# A three-helix minibinder against GrpE

The starting design is a 65-residue minibinder that lays its second and third helices across a largely nonpolar, helical surface of GrpE from the PVC group. The structures and binding effects described here all come from computation rather than measurement.

Target sequence: MVDKDEEQIKQNVEEDLSSTVEQTGEENIEFPSAPNHPKQVLVTDEELKALKKEATEYKDKYLRLLADSENARKRLQKERQEISRYALENMVVDFLKPLDNLENALKFAQGMSDEVKNWAFGFQMILTQFKDVLASNGITALESQGTFFDPHLHEAIEMVETDSYAPGIIVEENVRGYKMGDRMIRPARVKVAKAISAIDPQDKSELNENN

Starting design: SLEEFLKLLKRLNISSFASFFENFAEFFEEFKKSPDDEEAEVFREVFREIFRSFSEAFEKFRRSS

Folding the sequences together gives this model.
């Protein structure tokens, strides 16, 4: 035991600061106290209670730290998702005007030669893919033509006297509106039906609800 | 440039938008090579202006990110 430092020290050379408290080491080989049985050490009941109390306090501290760490991780993940969503929203807002111009150009192309219409068909397919990408990211167009005007979704730019639609129904969408989940990105700009005269009160058909 | 914009979109995990812009740019380049035709040229001018508007929005987004 005493002697060969080698065995015990080879194991303790670098990490044995607590041995200043105990002073004796062991090593390898062999010794062991009873083979396969742990050594017994005398402690007072006060020392044992203090050790158990300290262990419980470290366990409680460790568990609290784990909970705090988990909560911090969840908060950081949520914050990252919100930053990505805001970046997407800001990008989409900047592209809405060129997107509107693209849609209008494709409508204009329908009155042109068959050659132009063929090219416009290709651009329309690409635009449809873009709308699908928007939808997959939670950005959807608002319903406009044929629905009732809703000030939360639509902005009326003109009232149109007509008997083709019940009063309050949107007759034409001039600028497409978009939302992202519950958040409005841009309201639709629309023309809304207005009664011409008392020729036929559409209100009696009331609303089948279905427009 | 378009390539820098596409890399930015990928970093923001919105690479599906990058696919749209890449497809649009490629198709427009093919359209610009189509045979000269007075009506097609009018249409190309309209789309050239649309593409410029996309480029301006892209540059604004690139500078703000």

Binder helix 2 presents a row of phenylalanines to the target, from Phe17 beside target Phe130 to Phe27 and Phe31 against target Trp119 and Phe123. Helix 3 follows the target from Met91 to Ala120. Each design below is made from the working design, the best so far, and compared with it. Changed residues always belong to the binder.

## The face around target Trp119 and Phe123

The first design has tyrosine in place of Phe27 and glycine in place of Ser53. It is predicted to bind more avidly than the start, and becomes the working design. Tyr27 keeps the old ring's contacts with target Trp119, Gly122, Phe123 and Ile126, while its hydroxyl adds a hydrogen bond to the Trp119 backbone. Gly53 only grazes target Pro98, where serine rested. Elsewhere, binder Ser19 gains a hydrogen bond to target Gln129. The tyrosine's bond is a plausible source of the gain, but neither change is tested alone.

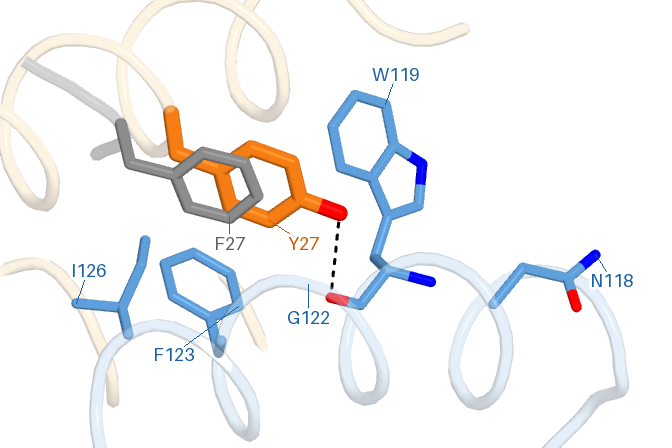
Tyrosine in place of Phe27 beside target Trp119, Gly122, Phe123 and Ile126, with the old side chain gray, the new one orange and target residues blue. These views use one predicted model apiece and draw its polar contacts as dashes; only those that persist from model to model count as bonds in the text.

A design with alanine in place of Glu39, proline in place of Phe47 and tyrosine in place of Phe58 is modelled as a severely compromised binder. Ala39 touches target Trp119 but gives up the glutamate's hydrogen bonds to target Ser113. Pro47 loses the hold on target Leu102, Ala105, Leu106 and Phe123, Tyr58 leaves target Phe95, and the whole binder shifts. Proline may also disrupt helix 3, though the blame cannot be divided among the changes.

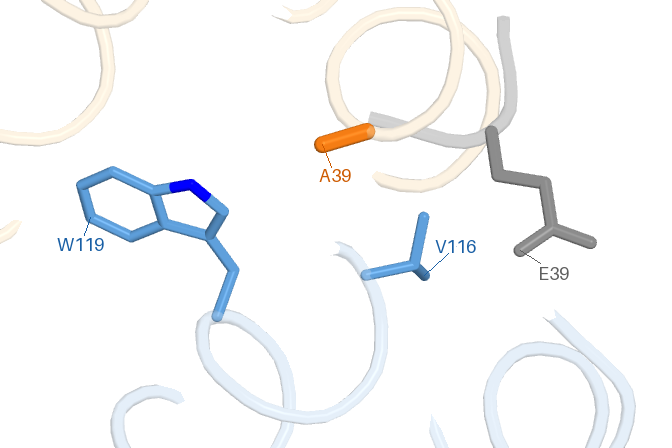
Alanine in place of Glu39 near target Val116 and Trp119, with the old binder laid onto the new pose.

When lysine is introduced in place of Phe43, predicted binding declines steeply. The phenylalanine sits among target Ala109, Val116, Ala120 and Phe123, whereas the lysine variant cannot be placed reliably on the target at all. This nonpolar pocket probably offers a charge nothing to make up for the water it must shed.

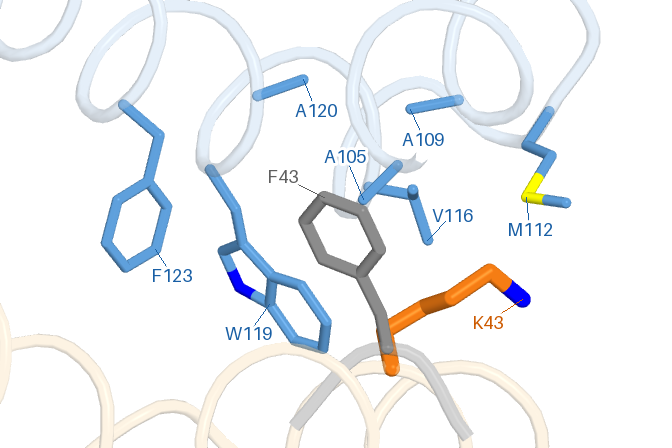
Lysine in place of Phe43, with target Ala109, Val116, Ala120 and Phe123 among the residues drawn.

With methionine in place of Phe47, the hold on the target is expected to strengthen, and the change is carried forward. Met47 still meets target Leu102 and Phe123 but no longer reaches Ala105 or Leu106, while binder Phe43 picks up target Met112. A flexible nonpolar chain may fit here more comfortably than a rigid ring, even though it touches less.

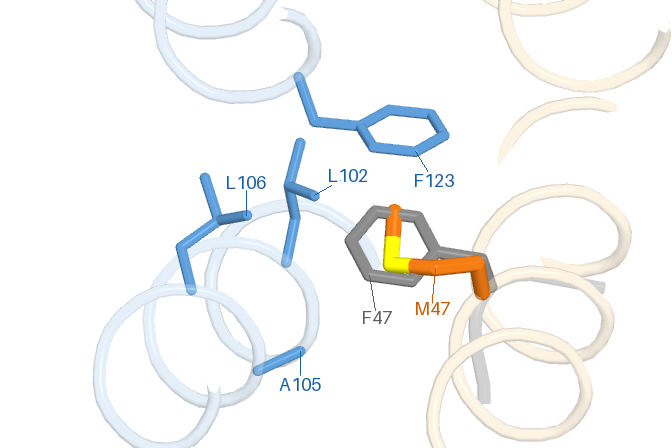
Methionine in place of Phe47 beside target Leu102, Ala105, Leu106 and Phe123.

## Binder loops, helix 1 and neighbouring helical sites

Alanine in place of Pro35 and glycine in place of Ala40 leave an equally good binder in the prediction, so the working design stays. Before and after, position 35 only brushes target Glu115 and position 40 only brushes target Val116. Neither seems to bear much load.

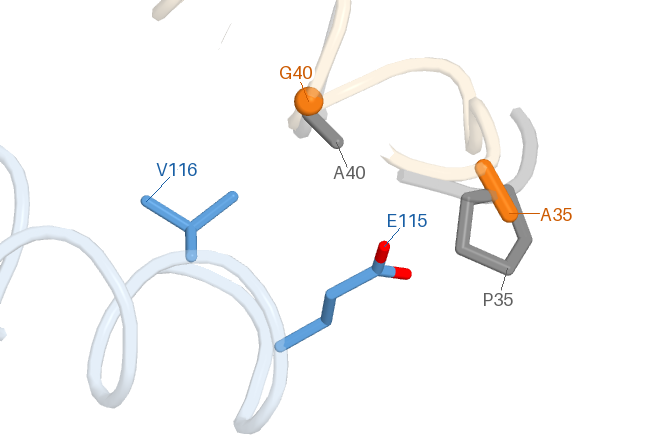
Alanine in place of Pro35 and glycine in place of Ala40 near target Glu115 and Val116.

The variant with leucine in place of Phe5 and alanine in place of Asn13 is predicted to bind about as well as the working design. Leu5 leans on target Arg80 as the ring did. Position 13 keeps a glancing contact with target Leu88 and trades another, with Asn137, for one with Met91. Little changes at this edge, and neither change is kept.

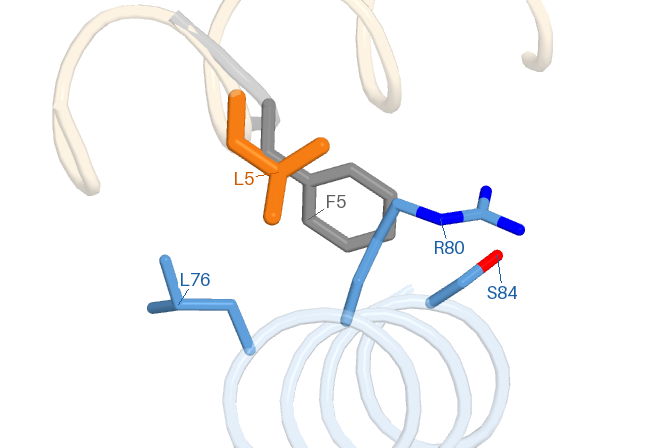
Leucine in place of Phe5 near target Leu76, Arg80 and Ser84.

A design with phenylalanine in place of both Asn13 and Met47 behaves in the model as a badly compromised binder. Phe13 settles against target Leu88 and Met91, and Phe47 regains target Ala105 and Leu106, while binder Phe43 loses target Met112. Undoing the favorable methionine probably accounts for some of the drop, but the share due to Phe13 is unknown. Added contact does not guarantee a better fit.

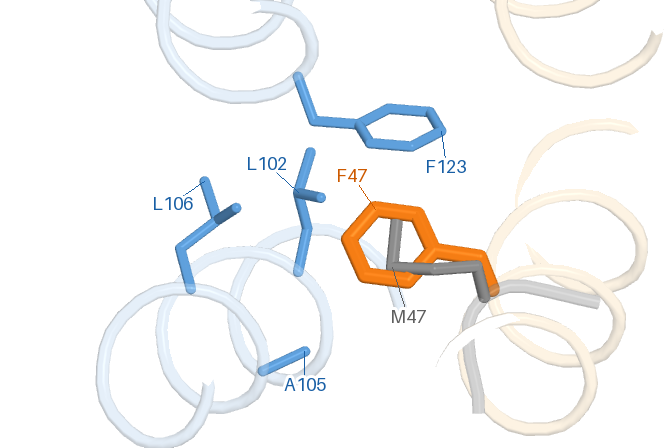
Phenylalanine in place of Met47 beside target Leu102, Ala105, Leu106 and Phe123.

When methionine goes in place of Phe5 and leucine in place of Phe31, predicted binding holds steady, and the working design is unchanged. Met5 lets go of target Arg80, while Leu31 keeps both target Trp119 and Phe123. Binder Phe43 trades target Ala105 and Met112 for Leu106 and Trp119. Position 31 appears to manage with a nonpolar side chain that is not aromatic.

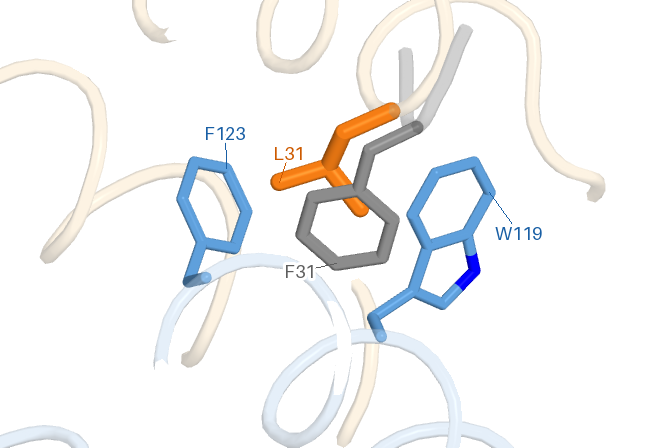
Leucine in place of Phe31 against target Trp119 and Phe123.

## Along helices 2 and 3

With glutamine in place of Met47, the hold on the target is expected to weaken. Gln47 retains target Phe123 but loses Leu102, and binder Phe28 also comes away from Phe123. Glutamine is close to methionine in size, so its polar amide is the likely liability in these greasy surroundings.

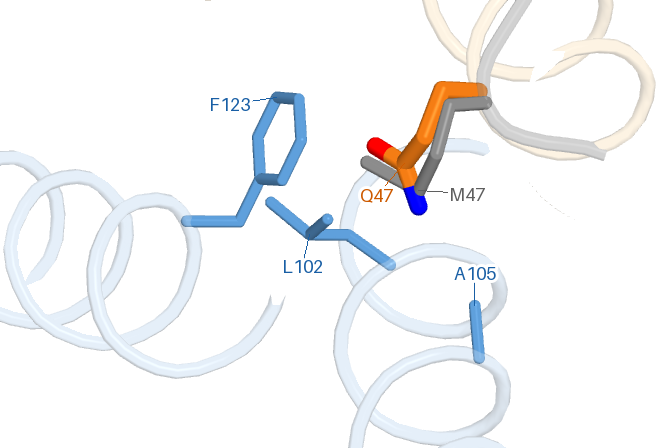
Glutamine in place of Met47 near target Leu102, Ala105 and Phe123.

Leucine in place of Phe17, threonine in place of Phe24 and tryptophan in place of Phe43 leave a far weaker predicted binder. Leu17 keeps target Phe130 and Val133 but loses Met91, Phe95 and Leu134. Thr24 makes no lasting contact where the ring met target Leu102, Phe123 and Ile126. Trp43 occupies its pocket and adds a hydrogen bond to the backbone of target Ala105. The lost packing along helix 2 may outweigh that bond, or the larger ring may itself crowd the site.

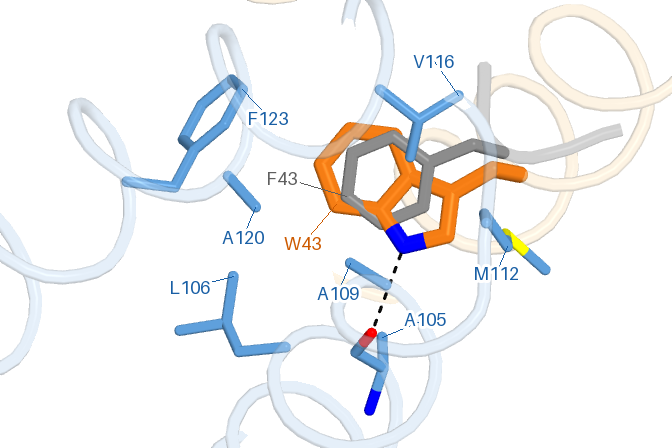
Tryptophan in place of Phe43 among target Ala105, Leu106, Ala109, Met112, Val116, Ala120 and Phe123.

The variant with leucine in place of Phe43 and histidine in place of Phe61 is expected to bind about as avidly as the working design, and is not kept. Leu43 only skims target Ala105, Ala109 and Val116. His61 stays on target Met91, adds Asn90 and forms a hydrogen bond to Asp94. A loss at one site could be offset at the other, or both changes could be mild.

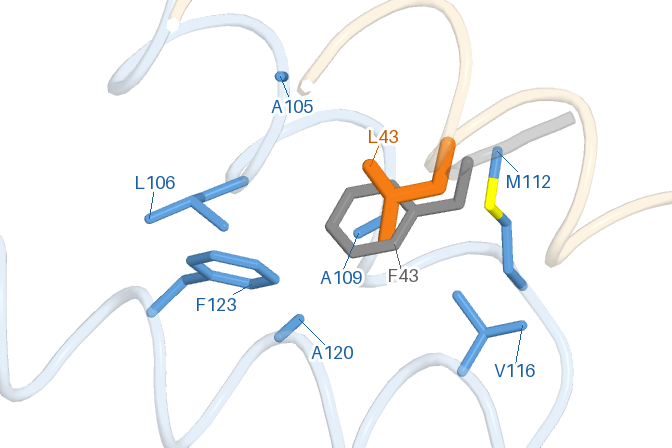
Leucine in place of Phe43, with target Ala105, Ala109, Val116 and Phe123 among the residues drawn.

The design with leucine in place of Arg44 is modelled as equivalent to the working design, which stays. Neither side chain has a lasting contact with the target. Elsewhere, binder Asp36 gains a backbone hydrogen bond with target Glu115, bringing like charges close, and binder Phe24 loses target Leu102.

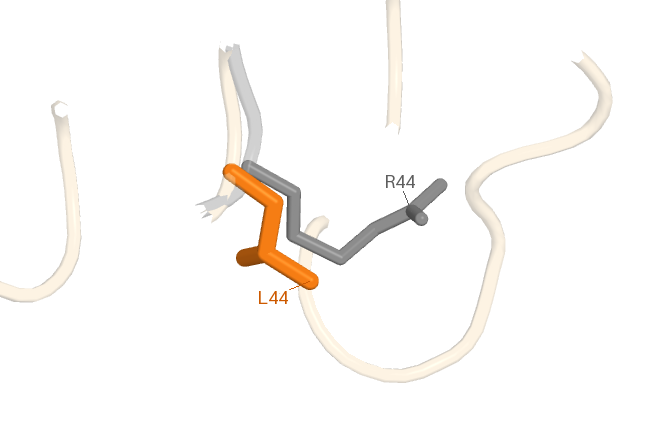
Leucine in place of Arg44, with no target residue close enough to be drawn.

When valine is introduced in place of Met47, predicted binding holds steady, and methionine is retained. Like glutamine, valine keeps target Phe123 and loses Leu102, yet it carries no clear penalty. This suggests that being nonpolar matters more here than reaching Leu102.

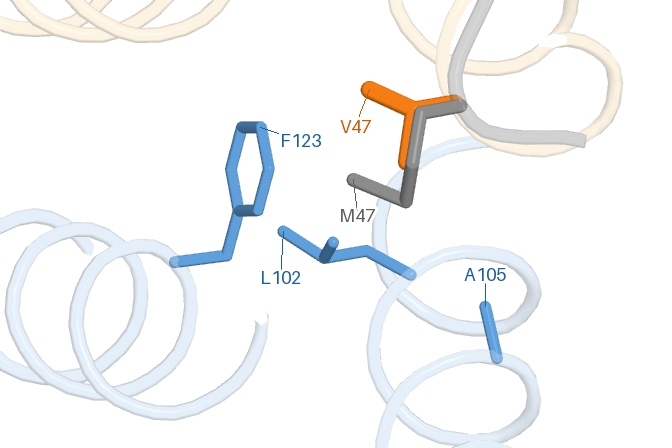
Valine in place of Met47 near target Leu102, Ala105 and Phe123.

With histidine in place of Phe54, the hold on the target is expected to weaken greatly. Phe54 nestles among target Phe95, Pro98, Leu99, Leu102 and Phe130, while His54 reaches only Phe95 and Pro98. The smaller, polar ring probably underfills this hydrophobic pocket and buries its nitrogens without partners.

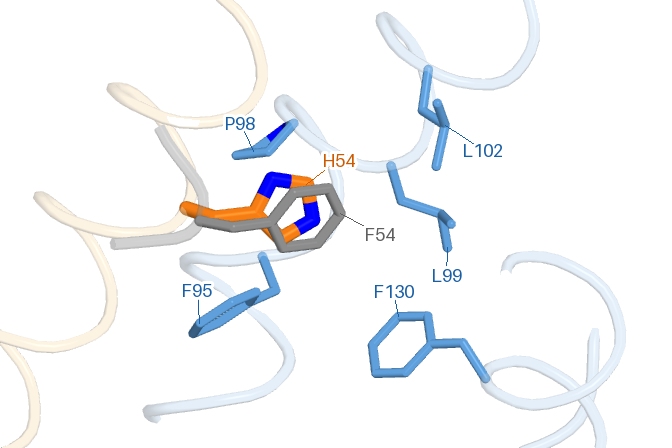
Histidine in place of Phe54 among target Phe95, Pro98, Leu99, Leu102 and Phe130.

## The rim of the interface

Glycine in place of both Ser16 and Ala40, with leucine in place of Arg44, leaves a stronger predicted binder, which becomes the working design. Gly16 grazes target Val133 as serine did, but no longer Asn137. Gly40 still brushes target Val116, and Leu44 stays clear. Binder Asp36 approaches the like charge of target Glu115, and binder Phe24 loses target Leu102. These contacts do not explain the gain. Gly40 and Leu44 each appear earlier in neutral designs, which hints at Gly16 or the combination without proving either.

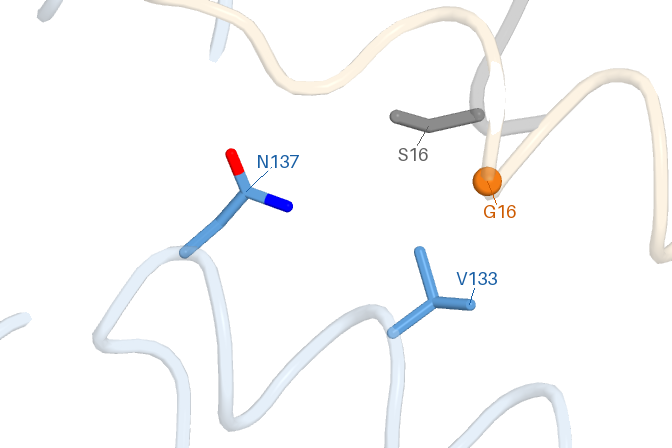
Glycine in place of Ser16 near target Val133 and Asn137.

The variant with histidine in place of Glu30 and arginine in place of Lys60 is predicted to bind less avidly than the working design. His30 leaves target Trp119, and binder Tyr27 and Ser34 lose their packing against it too, although binder Pro35 and Phe43 gain some. Arg60 preserves the salt bridge to target Asp94 but not the lysine's snug contact. Either change could be responsible.

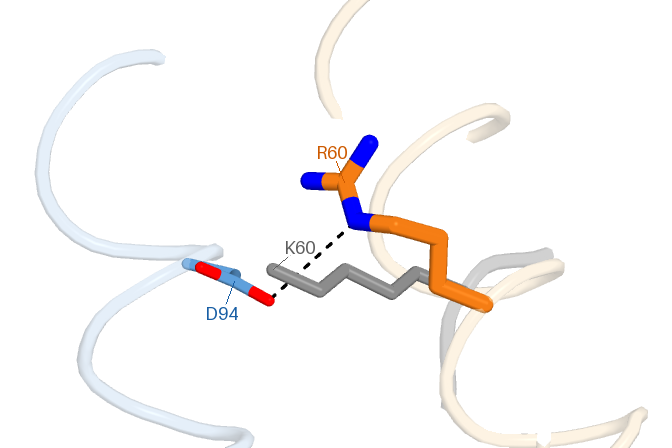
Arginine in place of Lys60 beside target Asp94.

## What the target wants

The best design overall carries Gly16, Tyr27, Gly40, Leu44, Met47 and Gly53. It is predicted to bind far better than the start, with a confidently modelled interface.

Best design: SLEEFLKLLKRLNISGFASFFENFAEYFEEFKKSPDDEEGEVFLEVMREIFRGFSEAFEKFRRSS

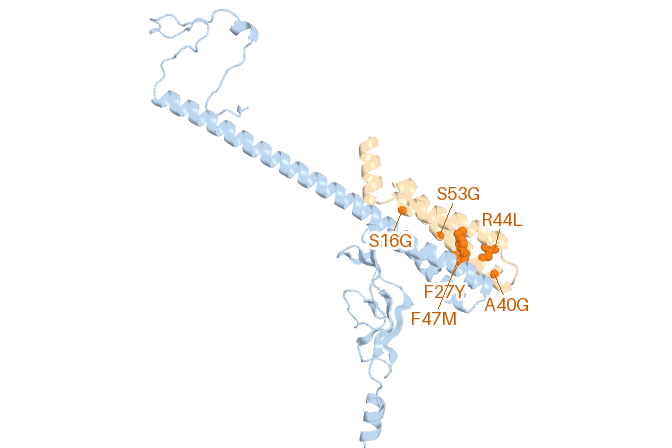
The whole final complex, with the target pale blue, the binder pale orange and side chains that differ from the start as orange spheres.

The predictions favor a continuous nonpolar face on binder helices 2 and 3. The clearest anchors are Phe54, in the pocket by target Phe95 and Leu99, and Phe43, by target Ala109 and Val116, where leucine is tolerated alongside His61. Position 47 suits methionine or valine against target Phe123. Phe17 and Phe24 are worth keeping, though they are only changed as part of a group. Tyrosine at 27 offers both packing and a hydrogen bond to the backbone of target Trp119.

Polar groups belong at the margins, where binder Ser19 and Asn23 meet target Gln129, Glu39 meets target Ser113, and Lys60 pairs with target Asp94. Binder positions 5, 35, 40 and 44 appear permissive. The predictions argue against charged or polar side chains at 43, 47 and 54, against phenylalanine and probably proline at 47, and against assuming that more contacts make a better binder.